The target is the cell division protein DivIVA from Paenibacillaceae, possibly a single domain of it: MSSRKHFTLAEARRVLPIVTEELIRLQKLQKEFHQKLLLLRTLNADERFKLECNLEFLNIQAKLHARNITSQGALLKDVDLGLVDFPSSLDGEEILLCWKLGEKDIEYYHGLQEGFRGRKKIKPD

The starting design is a 94-residue minibinder: RRLSREEQRERAAERRREEMDPEVARRELREQLERYLRTVRRARRRPGISEEDREVYEALEEAAEEILESLPAFGEPDASLDPILAAGERVARR

Here is the predicted structure of the unmutated complex.
């Protein structure tokens, strides 16, 4: 059982630039992976094996970028939609700070069971 | 409604990603890189390999070695991504 980091809003906002850069690169790698995967059925054995080596390298890169996000303590909820949660607490209860790629900053949160669609705006202190 | 195999796999991957211990993840990535290097080195050394194919496997080998050397630093706050980016650029040129 590993301990999970709990972010203050300020801490989550501080790592957001790192998470953003990693997520953008992760999305690019996944698109390239998918495009190349479609080509496998059209290739002879030597070209297929070479492409499979390239695909595995893309997968390794993707895992490293994903790990750079999760090692900050963030939860990578949906790479395609760019959804990231940051474990936090509010009034002694666990919550998830909720951010989507394209939003300027972290402005929303939700409970552990509520998800993106149930997120609420964070009130200023 | 019944989930497709792809949907089931994606949900399983999301759960693993959320629950994986960072030290376990680092060890698994190291092991994957080591297996990958053995595969690429074997391919590079095949008798009769073309020069073009050898150059591709050499680039992959060099890139994977750089990542392996840098792996302990990945995932730490402010860790440099330069080795990953450089490796990706070399492979993309092939």
């Amino acid at each position: 059982m590993s301990s999970r980091k709990h972010f203050t809003l300020a801490e989550a906002r501080r790592v957001l630039p790192i998470v953003t850069e990693e997520l953008i690169r992760l999305q690019k790698l996944q698109k390239e992976f998918h495009q190349k995967l479609l080509l496998l059925r059209t290739l002879n054995a030597d070209e297929r094996f070479k492409l499979e080596c390239n695909l595995e390298f893309l997968n390794i890169q993707a895992k490293l970028h994903a790990r750079n996000i999760t090692s900050q303590g963030a939860l990578l909820k949906d790479v395609d939609l760019g959804l990231v949660d940051f474990p936090s607490s509010l009034d002694g209860e666990e919550i998830l700070l909720c951010w989507k790629l394209g939003e300027k900053d972290i402005e929303y949160y939700h409970g552990l069971q509520e998800g993106f669609r149930g997120r609420k705006k964070i009130k200023p202190d | 409604r019944r989930l497709s195999r792809e949907e089931q796999r994606e949900r399983a991957a999301e759960r693993r990603r959320e629950e994986m211990d960072p030290e376990v993840a680092r060890r698994e990535l190291r092991e994957q890189l080591e297996r990958y290097l053995r595969t690429v080195r074997r391919a590079r050394r095949r008798p009769g390999i073309s020069e073009e194919d050898r150059e591709v496997y050499e680039a992959l080998e060099e890139a994977a070695e750089e990542i392996l050397e840098s792996l302990p630093a990945f995932g730490e706050p402010d860790a440099s991504l330069d080795p990953i980016l450089a490796a990706g650029e070399r492979v993309a040129r092939r």

The site is mostly helical. The target's F49, C53, F57, I60 and L64 form a hydrophobic strip, bordered by the charged K50, E56, K63 and R67, and the binder lays mainly its second and third helices along it. All structures and binding effects here come from computation, with nothing measured. Each variant is compared with the parent sequence, meaning the best design so far. Mutations always refer to the binder.

The first variant is Q32->D + F74->Y. Q32, in helix 2, rests on target I60 and hydrogen-bonds to K63, while F74 lies in a loop with no stable target contact. Computed binding goes up. The binder shifts, D32 forms a salt bridge with target K63, binder A25 meets target R67, and binder R26 is no longer seen close to that like charge. Y74 makes no stable contact, so the new charge pair is the likelier cause, though it is not tested alone. This variant becomes the parent sequence.

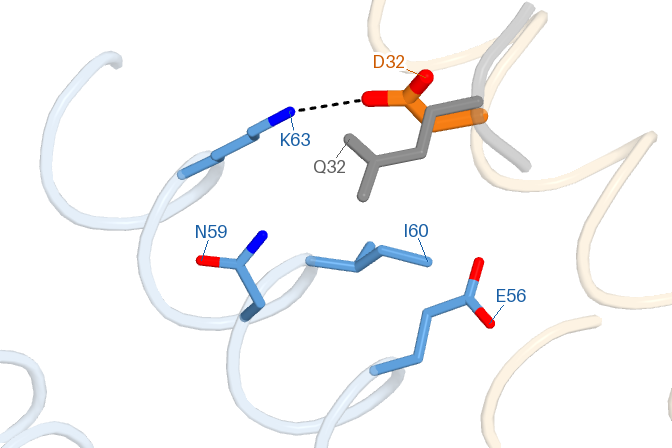
Q32->D near target I60 and K63, with the old side chain gray, the new one orange and target residues blue. Only one of the repeated predictions is pictured each time, with dashes for its possible hydrogen bonds; the text goes by what most predictions agree on, which may be fewer bonds.

Next comes Y57->F + Y74->L. Y57, in helix 3, lies against target F49, K50 and C53, and Y74 is free of the target. Computed binding goes down, so the parent stays. The pose moves, yet F57 keeps the same neighbours and L74 finds none, which leaves the loss unexplained by the contacts.

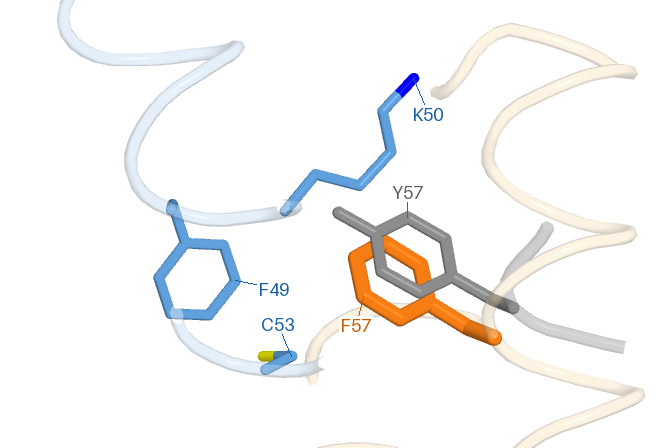
Y57->F beside target F49, K50 and C53.

A63->V + A86->Y changes a helix 3 alanine that touches target F57 and a helix 4 alanine with no lasting contact. Computed binding goes down sharply, and the model cannot place the binder with confidence. Valine is bulkier than alanine and less suited to a helix, so it may crowd the target's ring, but Y86 could also be responsible.

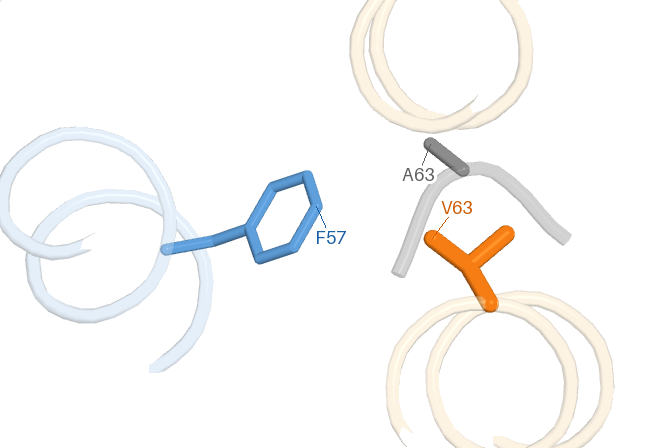
A63->V next to target F57.

In L33->M + Y57->F, the helix 2 leucine that covers target I60 changes along with the tyrosine over target F49, K50 and C53. Computed binding goes down a long way, leaving no reliable pose. Y57->F accompanied a smaller loss earlier, which casts some suspicion on the flexible methionine without isolating it.

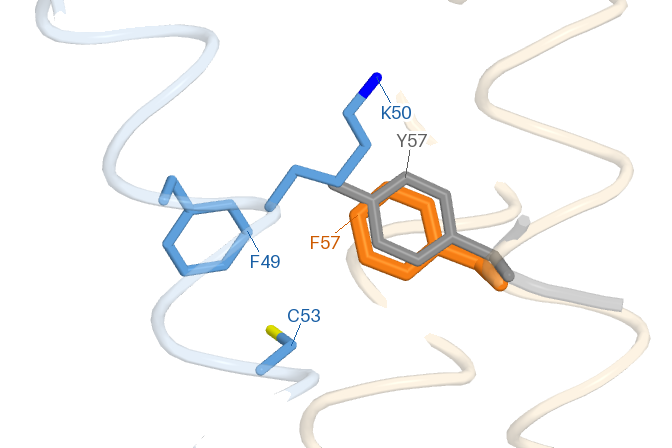
Y57->F with target F49, K50 and C53.

Y36->R + L60->R alters the middle of the interface. Y36, in helix 2, contacts target C53, E56, F57 and I60 and hydrogen-bonds to the backbone of C53. L60, in helix 3, sits on target C53 and F57. The result is a steep fall in computed binding, with no dependable complex. Burying positive charges against a hydrophobic strip is probably costly, although the two mutations cannot be separated.

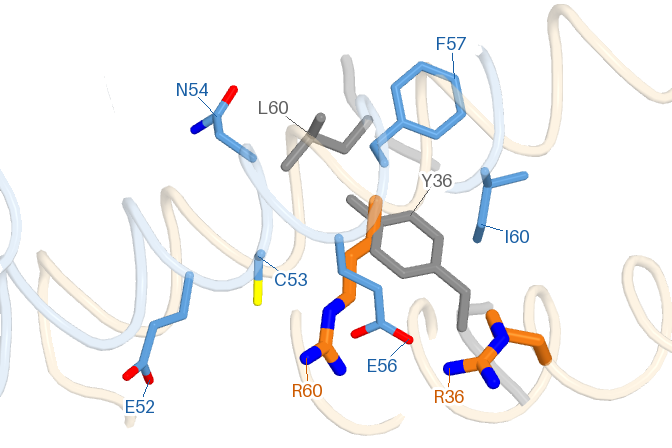
Y36->R + L60->R near target C53, E56, F57 and I60, with variant and parent superimposed.

Y36->V + L81->F pairs that central tyrosine with a loop leucine that has no stable contact in the parent sequence. Computed binding goes far down, and the binder's position becomes uncertain. Valine may be too short to cover the tyrosine's patch, but this variant cannot exclude an effect of F81.

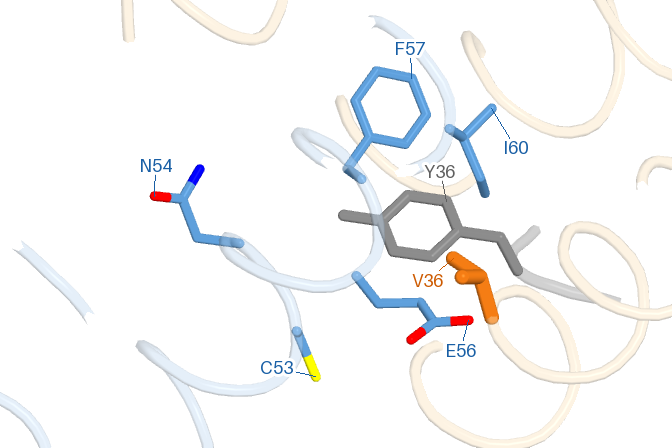
Y36->V facing target C53, E56, F57 and I60.

With A63->L + L81->I, the alanine against target F57 and the same loop leucine are replaced. Computed binding goes down heavily, and no trustworthy pose emerges. Both variants that enlarge binder position 63 have now fared badly, suggesting little room there, although each carries a second mutation.

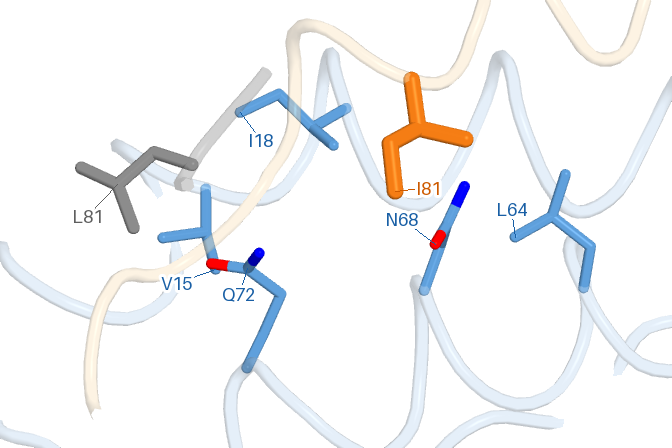
L81->I near target L64, N68 and Q72, with variant and parent superimposed.

L60->V shortens the side chain resting on target C53 and F57. This alone sends computed binding far down, without a convincing placement. Leucine's reach probably matters for filling the space beside the target's ring, and valine's branching next to the backbone may also weaken helix 3.

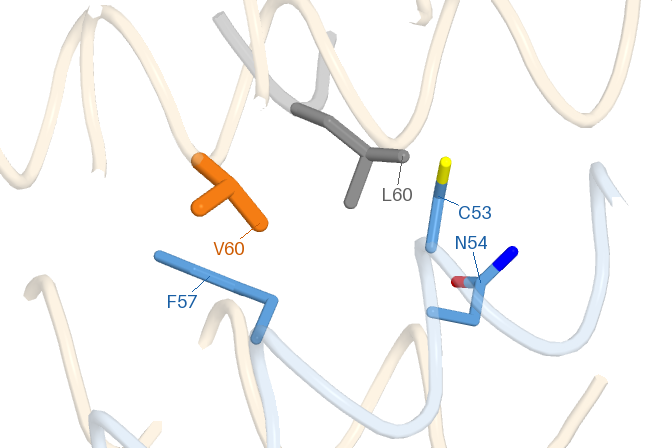
L60->V beside target C53, N54 and F57, with variant and parent superimposed.

Y36->H + L60->V changes both of the binder residues that share target C53 and F57. Computed binding again goes down sharply, and the pose is unresolved. Since L60->V does this by itself, the variant says little about histidine.

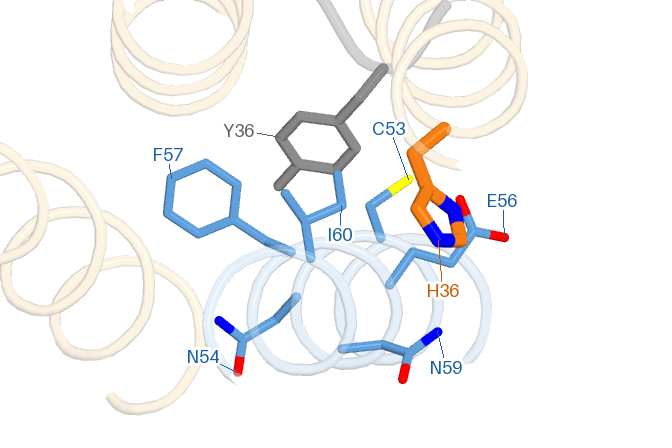
Y36->H among target C53, E56, F57 and I60.

M20->Q affects a loop residue with no persistent target contact. Computed binding is essentially unchanged, and the parent is kept. The binder moves, but Q20 also finds no partner, as might be expected of a position that contributes little to the interface.

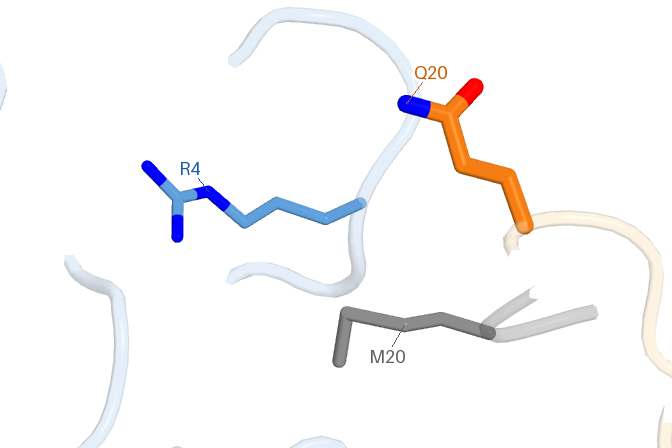
M20->Q with target R4.

I67->L + P83->A combines a helix 3 residue lying on target F57 with a helix 4 proline that makes no stable contact. Computed binding goes down. In the shifted pose, L67 touches target F57 and L64, but binder L60 loses its hold on F57. The added contact may come at the expense of more useful packing, though removing the proline could also matter.

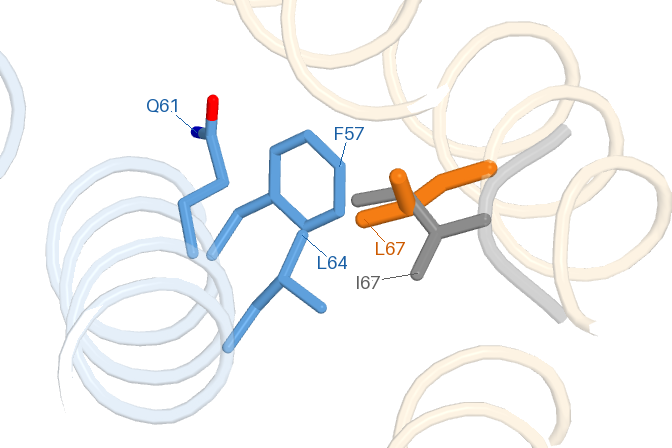
I67->L near target F57, Q61 and L64.

The variant L29->F + Y57->L acts at opposite ends of the strip, where L29 in helix 2 meets target L64 and Y57 meets target F49, K50 and C53. Computed binding goes down steeply, and the model settles on no credible arrangement. Crowding at one end or lost ring packing at the other could each account for it.

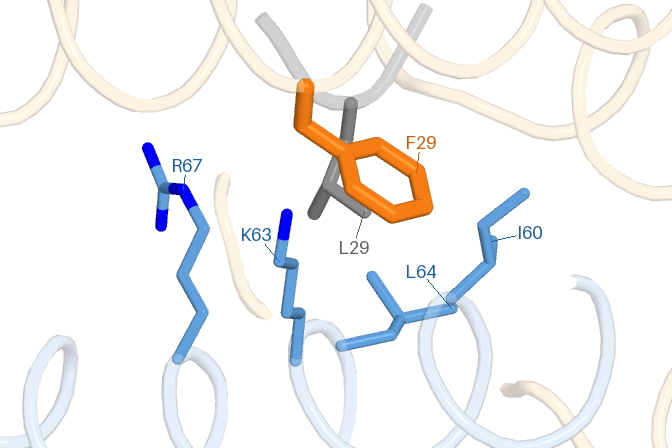
L29->F among target I60, K63, L64 and R67.

Y36->L replaces the tyrosine that spans target C53, E56, F57 and I60 and bonds to the C53 backbone. Down goes computed binding, although a pose survives. After a shift, L36 touches the same residues without the hydrogen bond. A leucine may cover this broad patch less fully than a flat ring does.

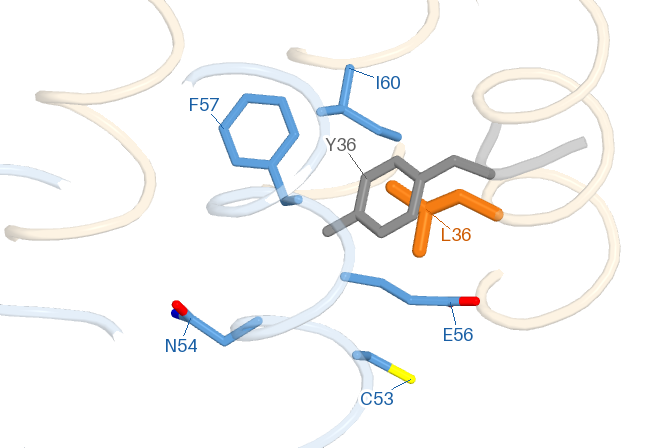
Y36->L against target C53, E56, F57 and I60.

A64->M lengthens a helix 3 residue that only grazes target F57. Computed binding goes down by a wide margin, and the binder has no well-defined position. Light contact evidently need not mean spare room, and methionine probably collides with the target or with the binder's own helices.

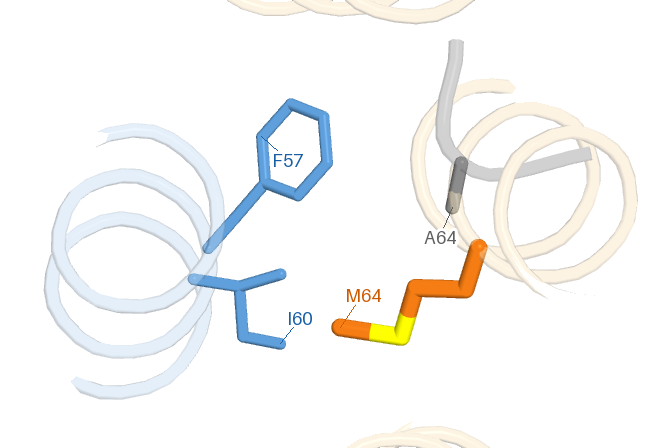
A64->M near target F57 and I60.

D32->Q + Y36->N changes the salt-bridge partner of target K63 and the ring over target C53, E56, F57 and I60. There is a large drop in computed binding, with no reliable pose. Losing the charge pair and putting a small polar group on the hydrophobic patch could both contribute.

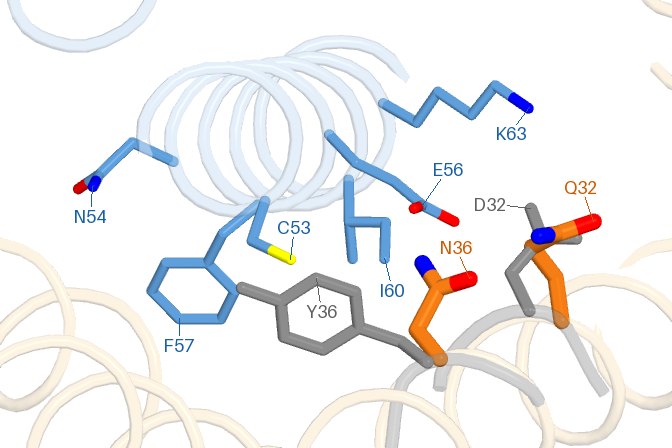
D32->Q + Y36->N near target C53, F57, I60 and K63, with variant and parent superimposed.

Y36->V now appears alone, at the same patch around target C53 and F57. Computed binding goes far down, and the pose is again uncertain. Valine is therefore sufficient for a loss like the one seen with L81->F. It also does worse than leucine, consistent with a need for a large side chain here.

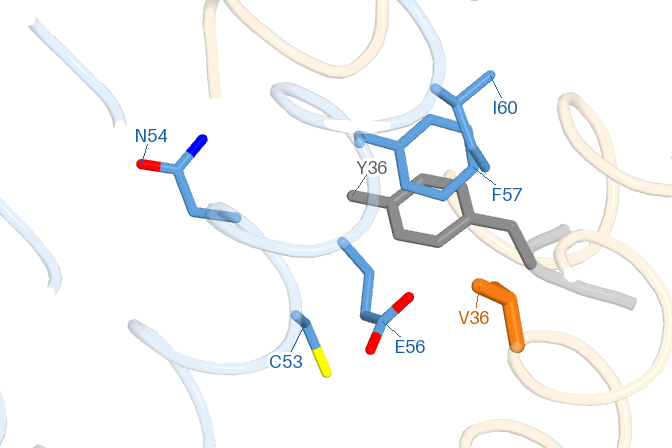
Y36->V with target C53, N54, E56, F57 and I60.

Y36->F removes only the hydroxyl from the tyrosine that lies on this patch and bonds to the target's C53 backbone. Computed binding goes up, making this the parent sequence. The binder shifts, and F36 keeps target C53, E56, F57 and I60 as neighbours with no hydrogen bond. That bond is thus dispensable in the model. Given the leucine and valine results, the ring seems to be what counts, and it may seat better without a polar group to accommodate.

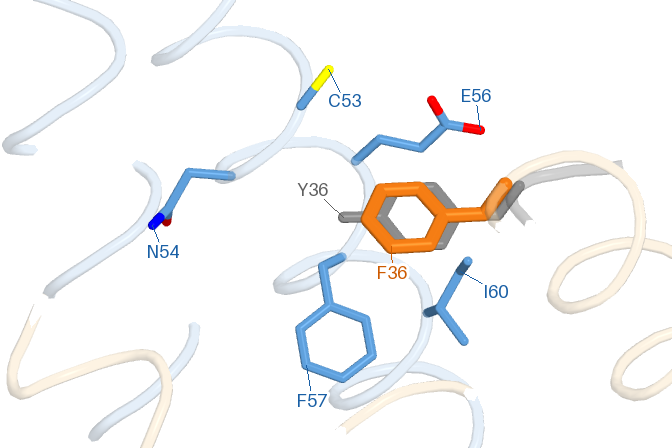
Y36->F beside target C53, E56, F57 and I60.

R26->Q + Y74->F changes a helix 2 arginine, which in this parent lies close to the like-charged target R67, and restores the original residue in the non-contacting loop. Computed binding goes up, and both mutations are carried forward. Q26 hydrogen-bonds to target R67, while F74 stays clear. In helix 1, binder E10 gains contact with target F33 and H34, and binder E14 with target Q30, although binder L60 leaves target C53. Trading repulsion for a hydrogen bond is the likely benefit, but the mutations are not separated.

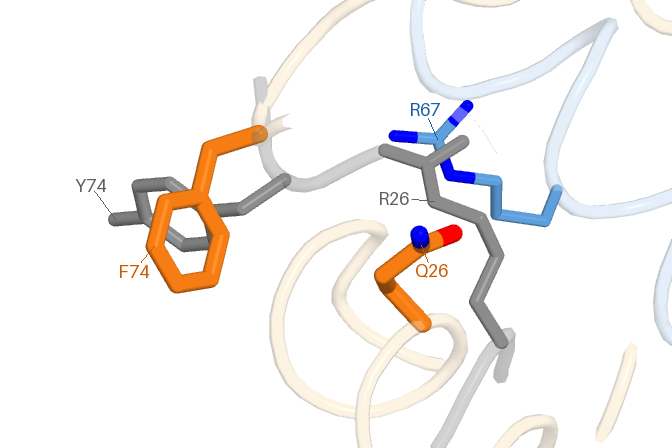
R26->Q + Y74->F with target R67, with variant and parent superimposed.

Q26->R + A73->G changes the glutamine bonded to target R67 and a loop alanine without a stable contact. Computed binding goes down, and the parent is retained. The pose shifts, R26 only brushes target R67, and the newly gained helix 1 contacts disappear. This supports the reading that glutamine suits the position, though a more flexible loop at G73 may share the blame.

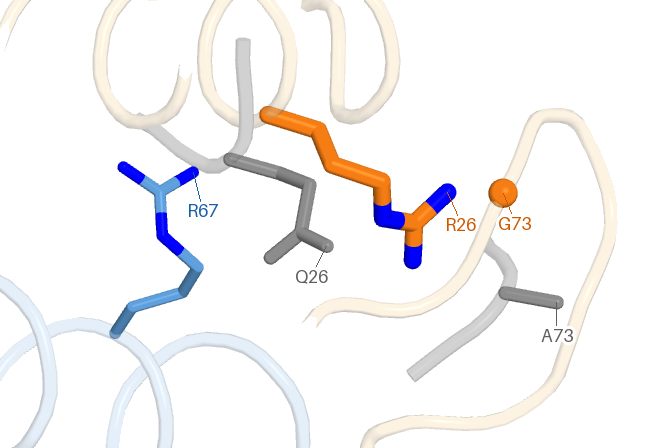
Q26->R + A73->G with target R67.

The best design overall carries R26->Q + Q32->D + Y36->F. Its computed binding is far above that of the start, and its interface is predicted with confidence.

Its sequence is: RRLSREEQRERAAERRREEMDPEVAQRELREDLERFLRTVRRARRRPGISEEDREVYEALEEAAEEILESLPAFGEPDASLDPILAAGERVARR

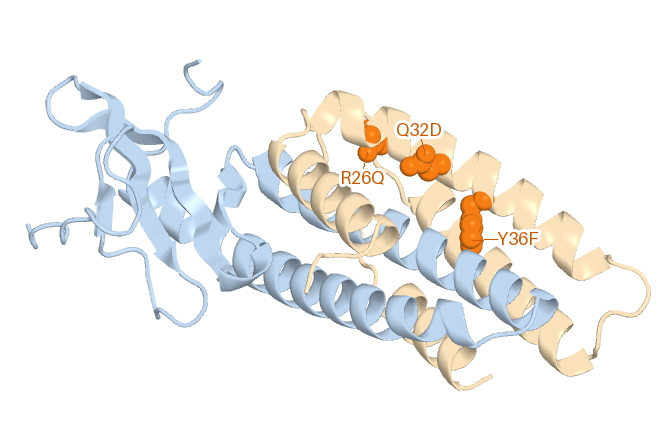
The whole final complex, with the target pale blue, the binder pale orange and the side chains that differ from the start as orange spheres.

The predictions favor a binder that covers the target's hydrophobic strip with closely fitted side chains. Binder position 36 does best as phenylalanine over target C53, E56, F57 and I60, and position 60 prefers leucine to valine against target F57. Alanine appears to suit position 64, and probably 63. Binder L29, L33, Y57 and I67 complete the packing and are worth keeping, though they were changed only in pairs.

Along the positively charged border, the predictions favor aspartate at binder position 32 for target K63 and glutamine at 26 for target R67, both also on evidence from paired mutations. The final model adds untested salt bridges from binder E28 to target K63 and from binder D53 to target K50, along with helix 1 contacts around target Q30, H34 and V79. The changes to avoid are shrinking binder positions 36 or 60, adding bulk beside target F57, and probably placing positive charge on the strip or next to target R67.